Designing a minibinder for a Shewanella PepSY domain-containing protein

Target sequence: MRYWLLGAMMVTAGASANTSLFNLLNTGDRVNPVAMMERVETDHPGYIADFELDVQDGELRYEFDVINADENTLTELTFRAADGTLVLQRNSKLEADDHDELEAVKLLDRKQLRFSELVRMASDQHEGKLMGAQLEHDLGISYLEFKMVDENGKRKHAFDIQKLKPLPMLQWER

Starting binder sequence: MKTLKQQIEEAVEAALELAETVPFFTLIYNDHRDEYGRTWQLKITFDNSDPDSPILKIRLTELPQ

This is the structural model for those sequences.
Amino acid sequence: MRYWLLGAMMVTAGASANTSLFNLLNTGDRVNPVAMMERVETDHPGYIADFELDVQDGELRYEFDVINADENTLTELTFRAADGTLVLQRNSKLEADDHDELEAVKLLDRKQLRFSELVRMASDQHEGKLMGAQLEHDLGISYLEFKMVDENGKRKHAFDIQKLKPLPMLQWER
Amino acid sequence: MKTLKQQIEEAVEAALELAETVPFFTLIYNDHRDEYGRTWQLKITFDNSDPDSPILKIRLTELPQ
Repeated sequence: MRYWLLGAMMVTAGASANTSLFNLLNTGDRVNPVAMMERVETDHPGYIADFELDVQDGELRYEFDVINADENTLTELTFRAADGTLVLQRNSKLEADDHDELEAVKLLDRKQLRFSELVRMASDQHEGKLMGAQLEHDLGISYLEFKMVDENGKRKHAFDIQKLKPLPMLQWER
Repeated sequence: MKTLKQQIEEAVEAALELAETVPFFTLIYNDHRDEYGRTWQLKITFDNSDPDSPILKIRLTELPQ
């Protein structure tokens, strides 16, 4: 997913939509996202490279991209968040646009570090509910970009995979 | 000879190291060159005014020959 930022943004509405998402995450029964990540990692070879929330017709869904570097494959998975039921699985080959995520996956593999472990480590330092997390590679740095939502809105954070510590958000300007 | 990409990566790494102790700074390099002989300004700004969301901004601008 070269254009992860466009798909991952799921920002279709302003501040009131962010507040509604936070309320949905707080008031509904759902499988814990990290527990869902651990299930995906158990059931599917490779490494999670992307986790996103999606809301379809008032129903919360978890979306995962799993990269298998050895097989050069991408597995896309969609689960119903309420009960963890697999709704959709799509298998395909990696494309050139997946290069940055693949670089970060290779680093996770070298470190023997799972995406779920990285997410727990990175997000535990922040308040709010996790709404997305993606592996990135830019400027020679492999990092986790993740989004938290609380009553005040959404915030993005970065976490360095090599150094295992917070990273400032890297922002290119025109 | 270092590529422009390598020059930028080294400058960013140095900026991230500085960001561990300095809450705001601007670094401007006017001497980065690519393989085609073009000269680039690299501007790096760090702002930790919100310590929960620090930002490192990177701007690359081609300089006239």

All structures and outcomes here come from computation, and no affinity has been measured.

1. Does the starting binder keep its binding with glycine in place of Asp31 and alanine in place of Ser53? Prediction: yes, and binding improves. Position 31, in the first strand, has no steady target contact either way. In a binder loop, Ser53 hydrogen-bonds to the target's Arg155, which alanine only grazes. These contacts do not explain the gain. Both mutations are carried forward into the running best.

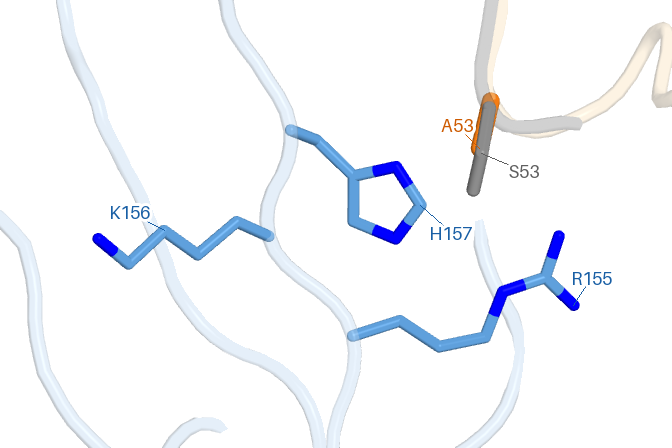
Alanine in place of binder Ser53 near target Arg155, Lys156 and His157, with the old side chain gray, the new one orange and the target's residues blue. The close-ups each come from a single predicted structure, whose polar contacts are dashed; the text counts only contacts that most of the models share.

2. Determine whether binding rises with isoleucine in place of Leu16 and valine in place of Ile58. Prediction: no, it stays about flat. On the binder's helix, Ile16 keeps contact with target Leu167 but loses Pro168. In the third strand, Val58 still rests against target Leu139 and Trp172 and keeps the backbone hydrogen bonds to Gln171 and Glu173. These similar hydrophobic side chains seem to do much the same job. Neither mutation is kept.

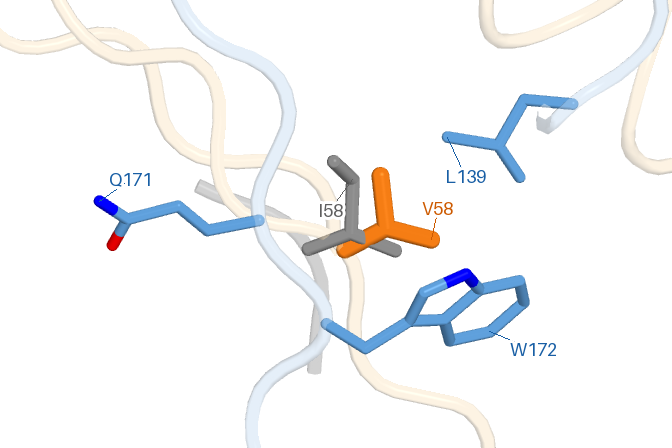
Valine in place of binder Ile58, with target Leu139, Gln171 and Trp172.

3. Does a variant with proline in place of Glu9, isoleucine in place of Leu56, phenylalanine in place of Lys57 and leucine in place of Arg59 retain less affinity than the running best? Prediction: yes, far less. No reliable bound arrangement emerges, so the causes are inferred. Proline may disrupt the helix where Glu9 meets target Leu139 and Gly140. The third strand also loses two positive charges beside target Glu173, including Lys57's salt bridge. The variant is dropped.

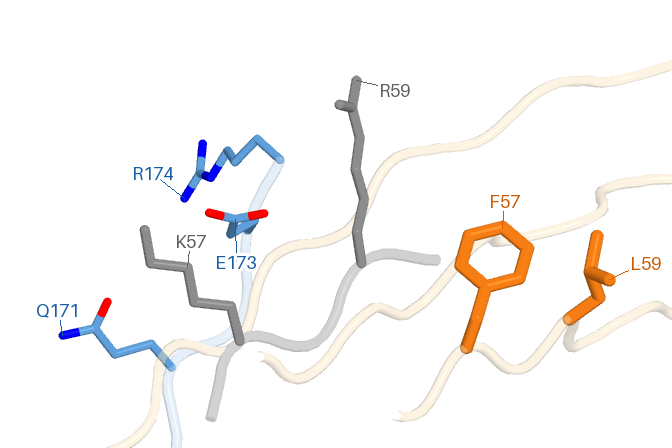
Leucine in place of binder Arg59 and phenylalanine in place of Lys57, laid onto the earlier design's pose, with target Gln171, Glu173 and Arg174.

4. Is binding better or not with valine in place of Ile8, tyrosine in place of Ala19, histidine in place of Phe24 and leucine in place of Phe46? Prediction: better, yes. Tyr19 reaches from the helix to target Pro168, which alanine did not, while the second strand's Leu46 now only brushes that proline. Position 8 still skims target Leu139 and Trp172, position 24 has no steady contact, and binder Asp52 stops packing against target Arg155. Aromatic rings sit well against proline, making Tyr19 a plausible but unproven source of the gain. All four mutations join the running best.

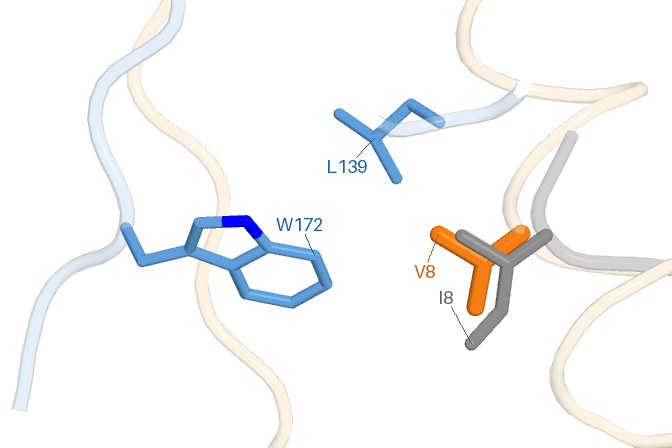
Valine in place of binder Ile8, with target Leu139 and Trp172.

5. What verdict would you give glutamine in place of Glu13, alanine in place of Tyr19, serine in place of Ala53 and arginine in place of Ile58? Prediction: unfavourable; binding drops sharply. Gln13 trades a salt bridge with target Lys163 for contacts with Ile141 and the Leu139 backbone. Ala19 no longer reaches target Pro168, though binder Leu46 moves against it, and Ser53 hydrogen-bonds to target His157. Arg58 keeps the strand pairing but sets a charge among the target's hydrophobic Leu139, Leu170 and Trp172, which is probably costly. The running best stands.

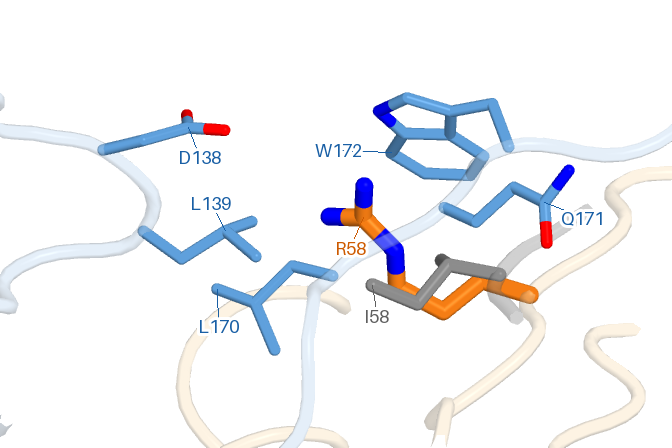
Arginine in place of binder Ile58, with target Asp138, Leu139, Leu170, Gln171 and Trp172.

6. Say what serine in place of Asp52, valine in place of Pro54, aspartate in place of Leu56 and tyrosine in place of Lys57 do to the interaction. Prediction: they loosen it greatly. The complex cannot be modelled with confidence. Binder Asp52 and Lys57 supplied salt bridges to target Arg155 and Glu173, while Pro54 and Leu56 lay against target Pro168, with Leu56 also meeting Leu170. Removing both charge pairs and bringing a carboxylate to that nonpolar surface could each contribute. Nothing is kept.

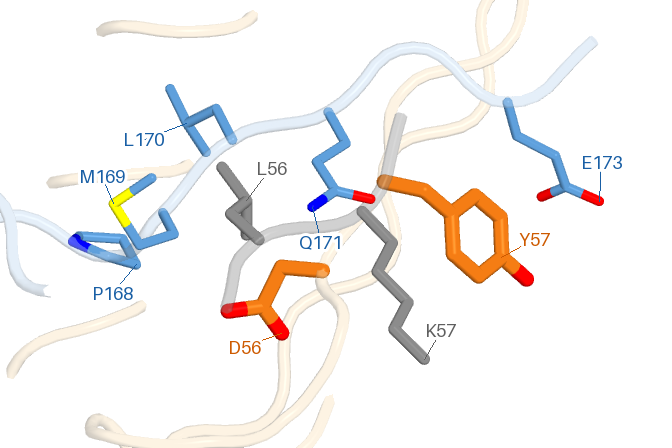
Aspartate in place of binder Leu56 and tyrosine in place of Lys57, with target Pro168, Met169, Leu170, Gln171 and Glu173.

7. Does binding survive phenylalanine in place of Val8, aspartate in place of Glu9, asparagine in place of Tyr19 and phenylalanine in place of Leu56? Prediction: no, it is severely impaired. Again there is no dependable model of the complex. The two new rings may crowd the spaces by target Trp172 and Leu170, and aspartate and asparagine are less suited to a helix than the residues they replace. The variant is discarded.

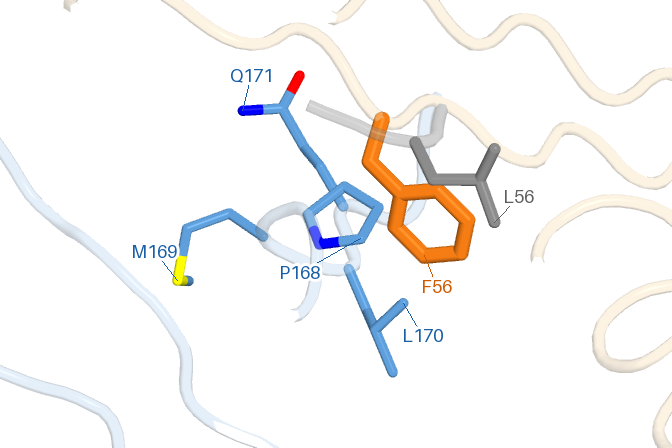
Phenylalanine in place of binder Leu56, laid onto the earlier design's pose, with target Pro168, Met169, Leu170 and Gln171.

8. Determine whether binding rises with histidine in place of Tyr19 and phenylalanine in place of Ala53. Prediction: no, it falls. His19 still meets target Pro168, and Phe53 makes new contact with target Lys156 and Met169. However, neighbouring binder Asp52 loses its backbone hydrogen bond to target His157. The bulky ring may displace the loop, or the smaller histidine may cover the proline less well. Neither mutation is adopted.

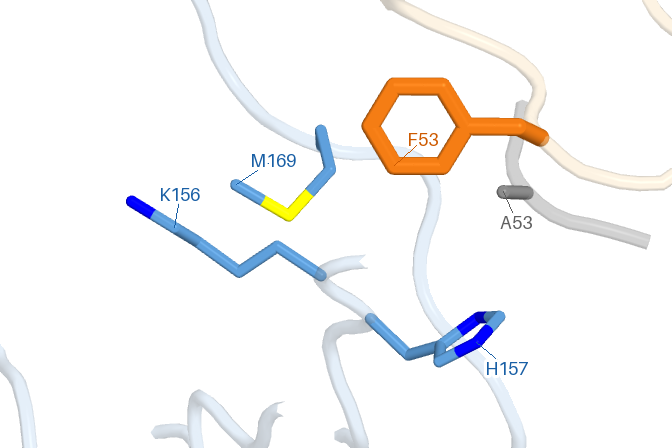
Phenylalanine in place of binder Ala53, with target Lys156, His157 and Met169.

9. Does the variant with serine in place of Glu9 and valine in place of Ala53 retain less affinity than the running best? Prediction: yes, it retains less. Ser9 still touches target Leu139, and Val53 only skims target Arg155, Lys156 and His157. Binder Val8 settles against target Leu139 and Trp172, but binder Lys57 loses its salt bridge to Glu173. A small shift of the whole binder may be responsible. The running best is unchanged.

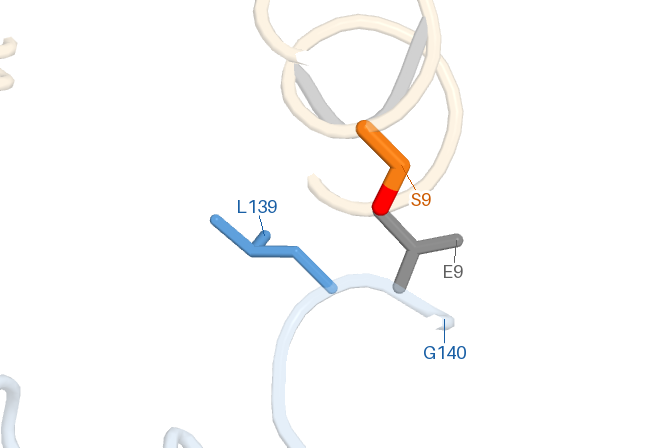
Serine in place of binder Glu9, with the old binder laid onto the new pose, beside target Leu139 and Gly140.

10. Is binding better or not with aspartate in place of Glu9, leucine in place of Val12, isoleucine in place of Leu46 and methionine in place of Leu60? Prediction: not better; it is much worse. The shorter Asp9 nearly loses target Leu139, while Leu12 keeps it and adds Ile141. Positions 46 and 60 keep their contacts with target Pro168 and Trp172, the former still faint, and binder Arg59 leaves target Glu173. These modest changes do not readily explain so large a drop. The variant is set aside.

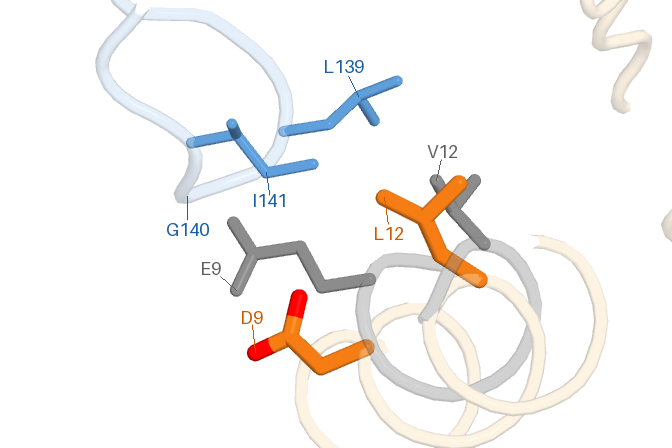
Leucine in place of binder Val12 and aspartate in place of Glu9, with target Leu139, Gly140 and Ile141.

11. What verdict would you give asparagine in place of Glu20, glycine in place of Ala53, lysine in place of Ile55 and valine in place of Ile58? Prediction: unfavourable; binding goes far down. Asn20 cannot form the salt bridge to target Lys165, Lys55 loses target Met169, and Val58 exchanges target Leu170 for Leu139. Near Gly53, binder Asp50 and Asp52 both release target Arg155, and the hydrogen bond to His157 disappears, perhaps because glycine loosens the loop. A new salt bridge from binder Glu17 to target Lys163 does not make up the difference. Nothing carries forward.

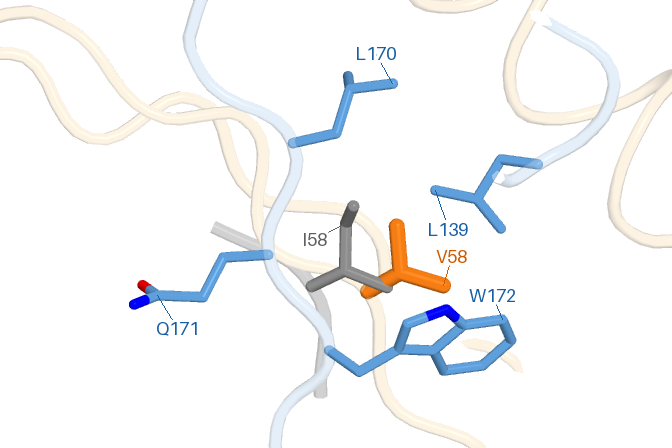
Valine in place of binder Ile58, with target Leu139, Leu170, Gln171 and Trp172.

12. Say what isoleucine in place of Leu16, asparagine in place of Asp52, glutamate in place of Lys57 and leucine in place of Ile58 do to the interaction. Prediction: they loosen it. Asn52 keeps the backbone bond to target His157 but loses the His126 hydrogen bond and Arg155 salt bridge. Glu57 faces target Glu173 with a like charge, and binder Glu13 parts from target Lys163. Ile16 and Leu58 lose target Pro168 and Leu170, respectively. Poorer charge pairing is a likely contributor. The running best stays.

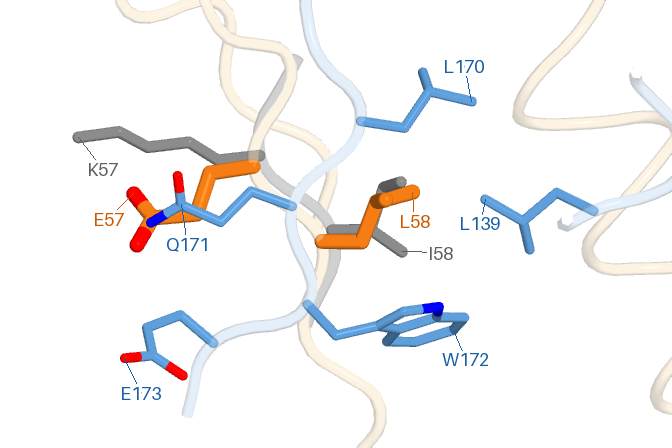
Leucine in place of binder Ile58 and glutamate in place of Lys57, with target Leu139, Leu170, Gln171, Trp172 and Glu173.

13. Do tyrosine in place of Trp40 and methionine in place of Ile58 leave binding intact? Prediction: yes, essentially untouched. Position 40, in the second strand, has no steady target contact with either ring. Flexible, nonpolar Met58 keeps the backbone pairing and spreads over target Leu139, Leu170, Gln171 and Trp172. Elsewhere, binder Val8 and Ala53 move against target Trp172 and Arg155, while Arg59 leaves Glu173. The added contact brings no clear benefit, and neither mutation is kept.

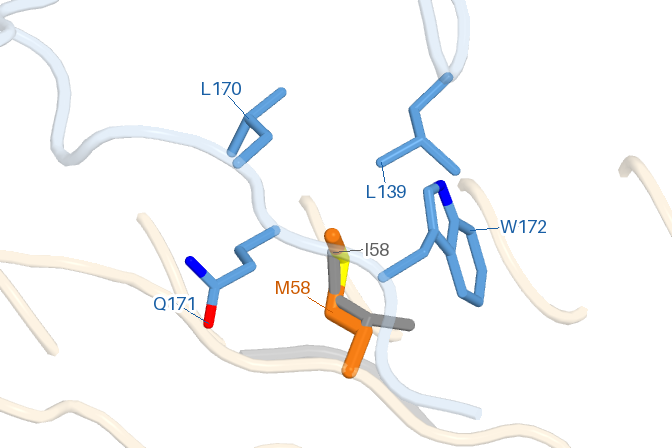
Methionine in place of binder Ile58, with target Leu139, Leu170, Gln171 and Trp172.

14. Determine whether binding rises with proline in place of Tyr19, tyrosine in place of Leu46, glycine in place of Asp52 and alanine in place of Leu56. Prediction: no, it falls steeply. Tyr46 meets target Pro168 as Pro19 leaves it. Gly52 loses target His126 and Arg155, and Ala56 falls short of Leu170. Binder Glu13, Leu16 and Glu20 also let go of target Lys163, Leu167 and Lys165, consistent with proline distorting the helix or a smaller residue 56 unsettling it. The variant is dropped.

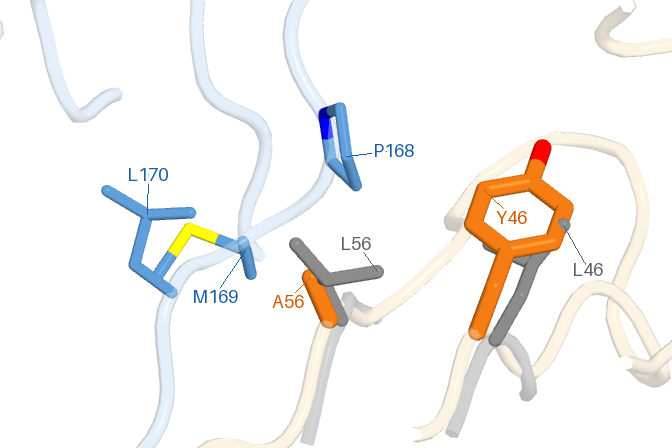
Alanine in place of binder Leu56 and tyrosine in place of Leu46, with target Pro168, Met169 and Leu170.

15. Does the variant with arginine in place of Pro54 and tyrosine in place of Arg59 retain less affinity than the running best? Prediction: yes, it retains less. Arg54 preserves the backbone bond to target Met169 but loses proline's contact with Pro168, and may leave the loop less rigid. Tyr59 touches target Glu173 but no longer Arg174, and binder Lys57's salt bridge to Glu173 breaks. Both ends of the paired segment seem to suffer, and neither mutation is retained.

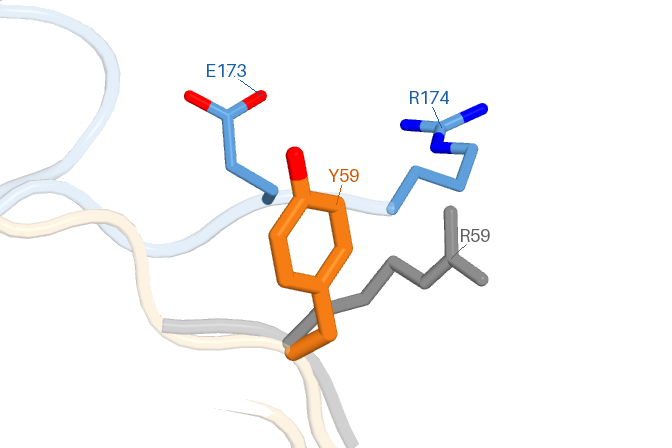
Tyrosine in place of binder Arg59, with target Glu173 and Arg174.

16. Is binding better or not with isoleucine in place of Val8 and alanine in place of Leu56? Prediction: not better; it is far worse. Ile8, the starting residue, grazes target Leu139 and Trp172 just as valine does, which points to Ala56 as the likelier cause. Alanine keeps the backbone bonds to target Met169 and Gln171 but loses Pro168 and Leu170, and binder Glu13's salt bridge to target Lys163 also goes. Strand pairing appears to need hydrophobic packing alongside it. The running best stands.

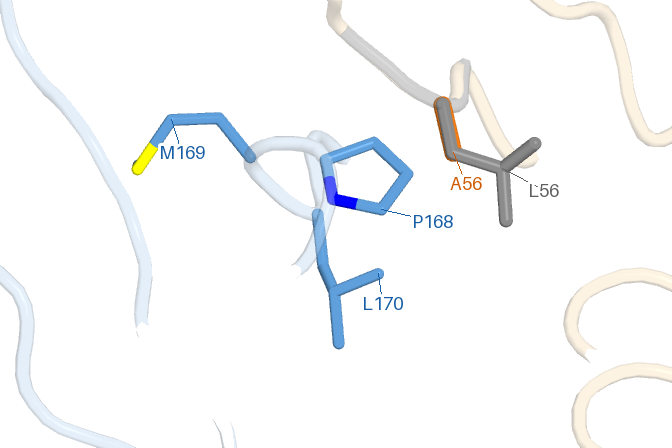
Alanine in place of binder Leu56, with target Pro168, Met169 and Leu170.

17. What verdict would you give methionine in place of Leu16, leucine in place of Glu20, isoleucine in place of Leu46 and glycine in place of Ala53? Prediction: unfavourable; binding drops heavily. Met16 preserves contact with target Leu167 and Pro168, but Leu20 forfeits the Lys165 salt bridge, and Ile46 and Gly53 have no steady contact. Binder Glu13, Asp50 and Asp52 lose their links to target Lys163, Arg155 and His157, respectively. The loop losses echo variant 11, which also carries Gly53. The variant is not kept.

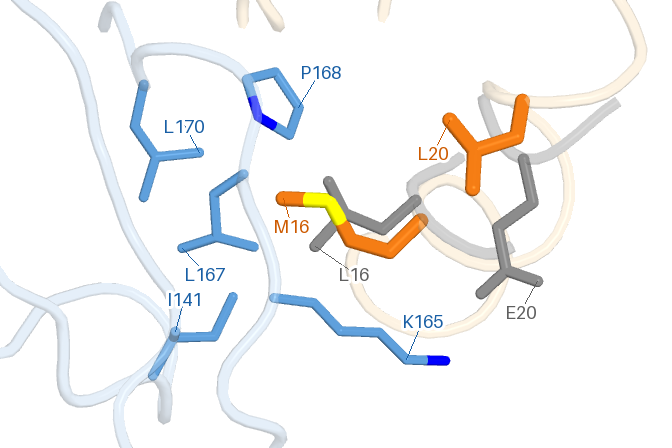
Methionine in place of binder Leu16 and leucine in place of Glu20, with target Ile141, Lys165, Leu167, Pro168 and Leu170.

The best design overall is variant 4, which includes the mutations of variant 1. Its interface is confidently modelled, and it is predicted to bind far better than the starting design.

Final binder sequence: MKTLKQQVEEAVEAALELYETVPHFTLIYNGHRDEYGRTWQLKITLDNSDPDAPILKIRLTELPQ

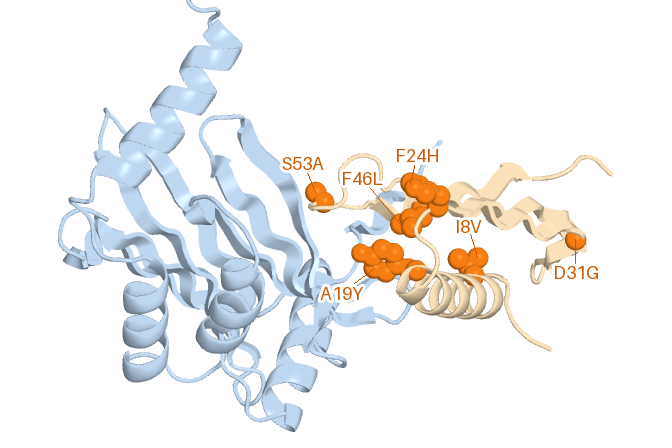
The whole final complex, with the target pale blue, the binder pale orange and side chains that differ from the start as orange spheres.

Since every variant combines mutations, preferences at single positions are inferences. The predictions favour a binder whose residues 54, 56 and 58 pair through their backbones with target Met169, Gln171 and Glu173, supported by nonpolar side chains. That means proline at 54, leucine at 56 against target Pro168 and Leu170, and isoleucine at 58 against Trp172, where valine or methionine also seems tolerated. On the helix, they favour Glu9 and Val12 against target Leu139, a leucine-sized residue 16 against Leu167, and tyrosine at 19 against Pro168.

Around this core, the predictions favour complementary charges: binder Glu13 and Glu20 for target Lys163 and Lys165, Asp50 and Asp52 for Arg155, and Lys57, with Arg59 nearby, for Glu173. Alanine is the preferred residue at 53. They disfavour shrinking or enlarging Leu56, placing a charge at 56 or 58, putting proline in the helix, using glycine or bulky residues at 53, and giving up the salt bridges.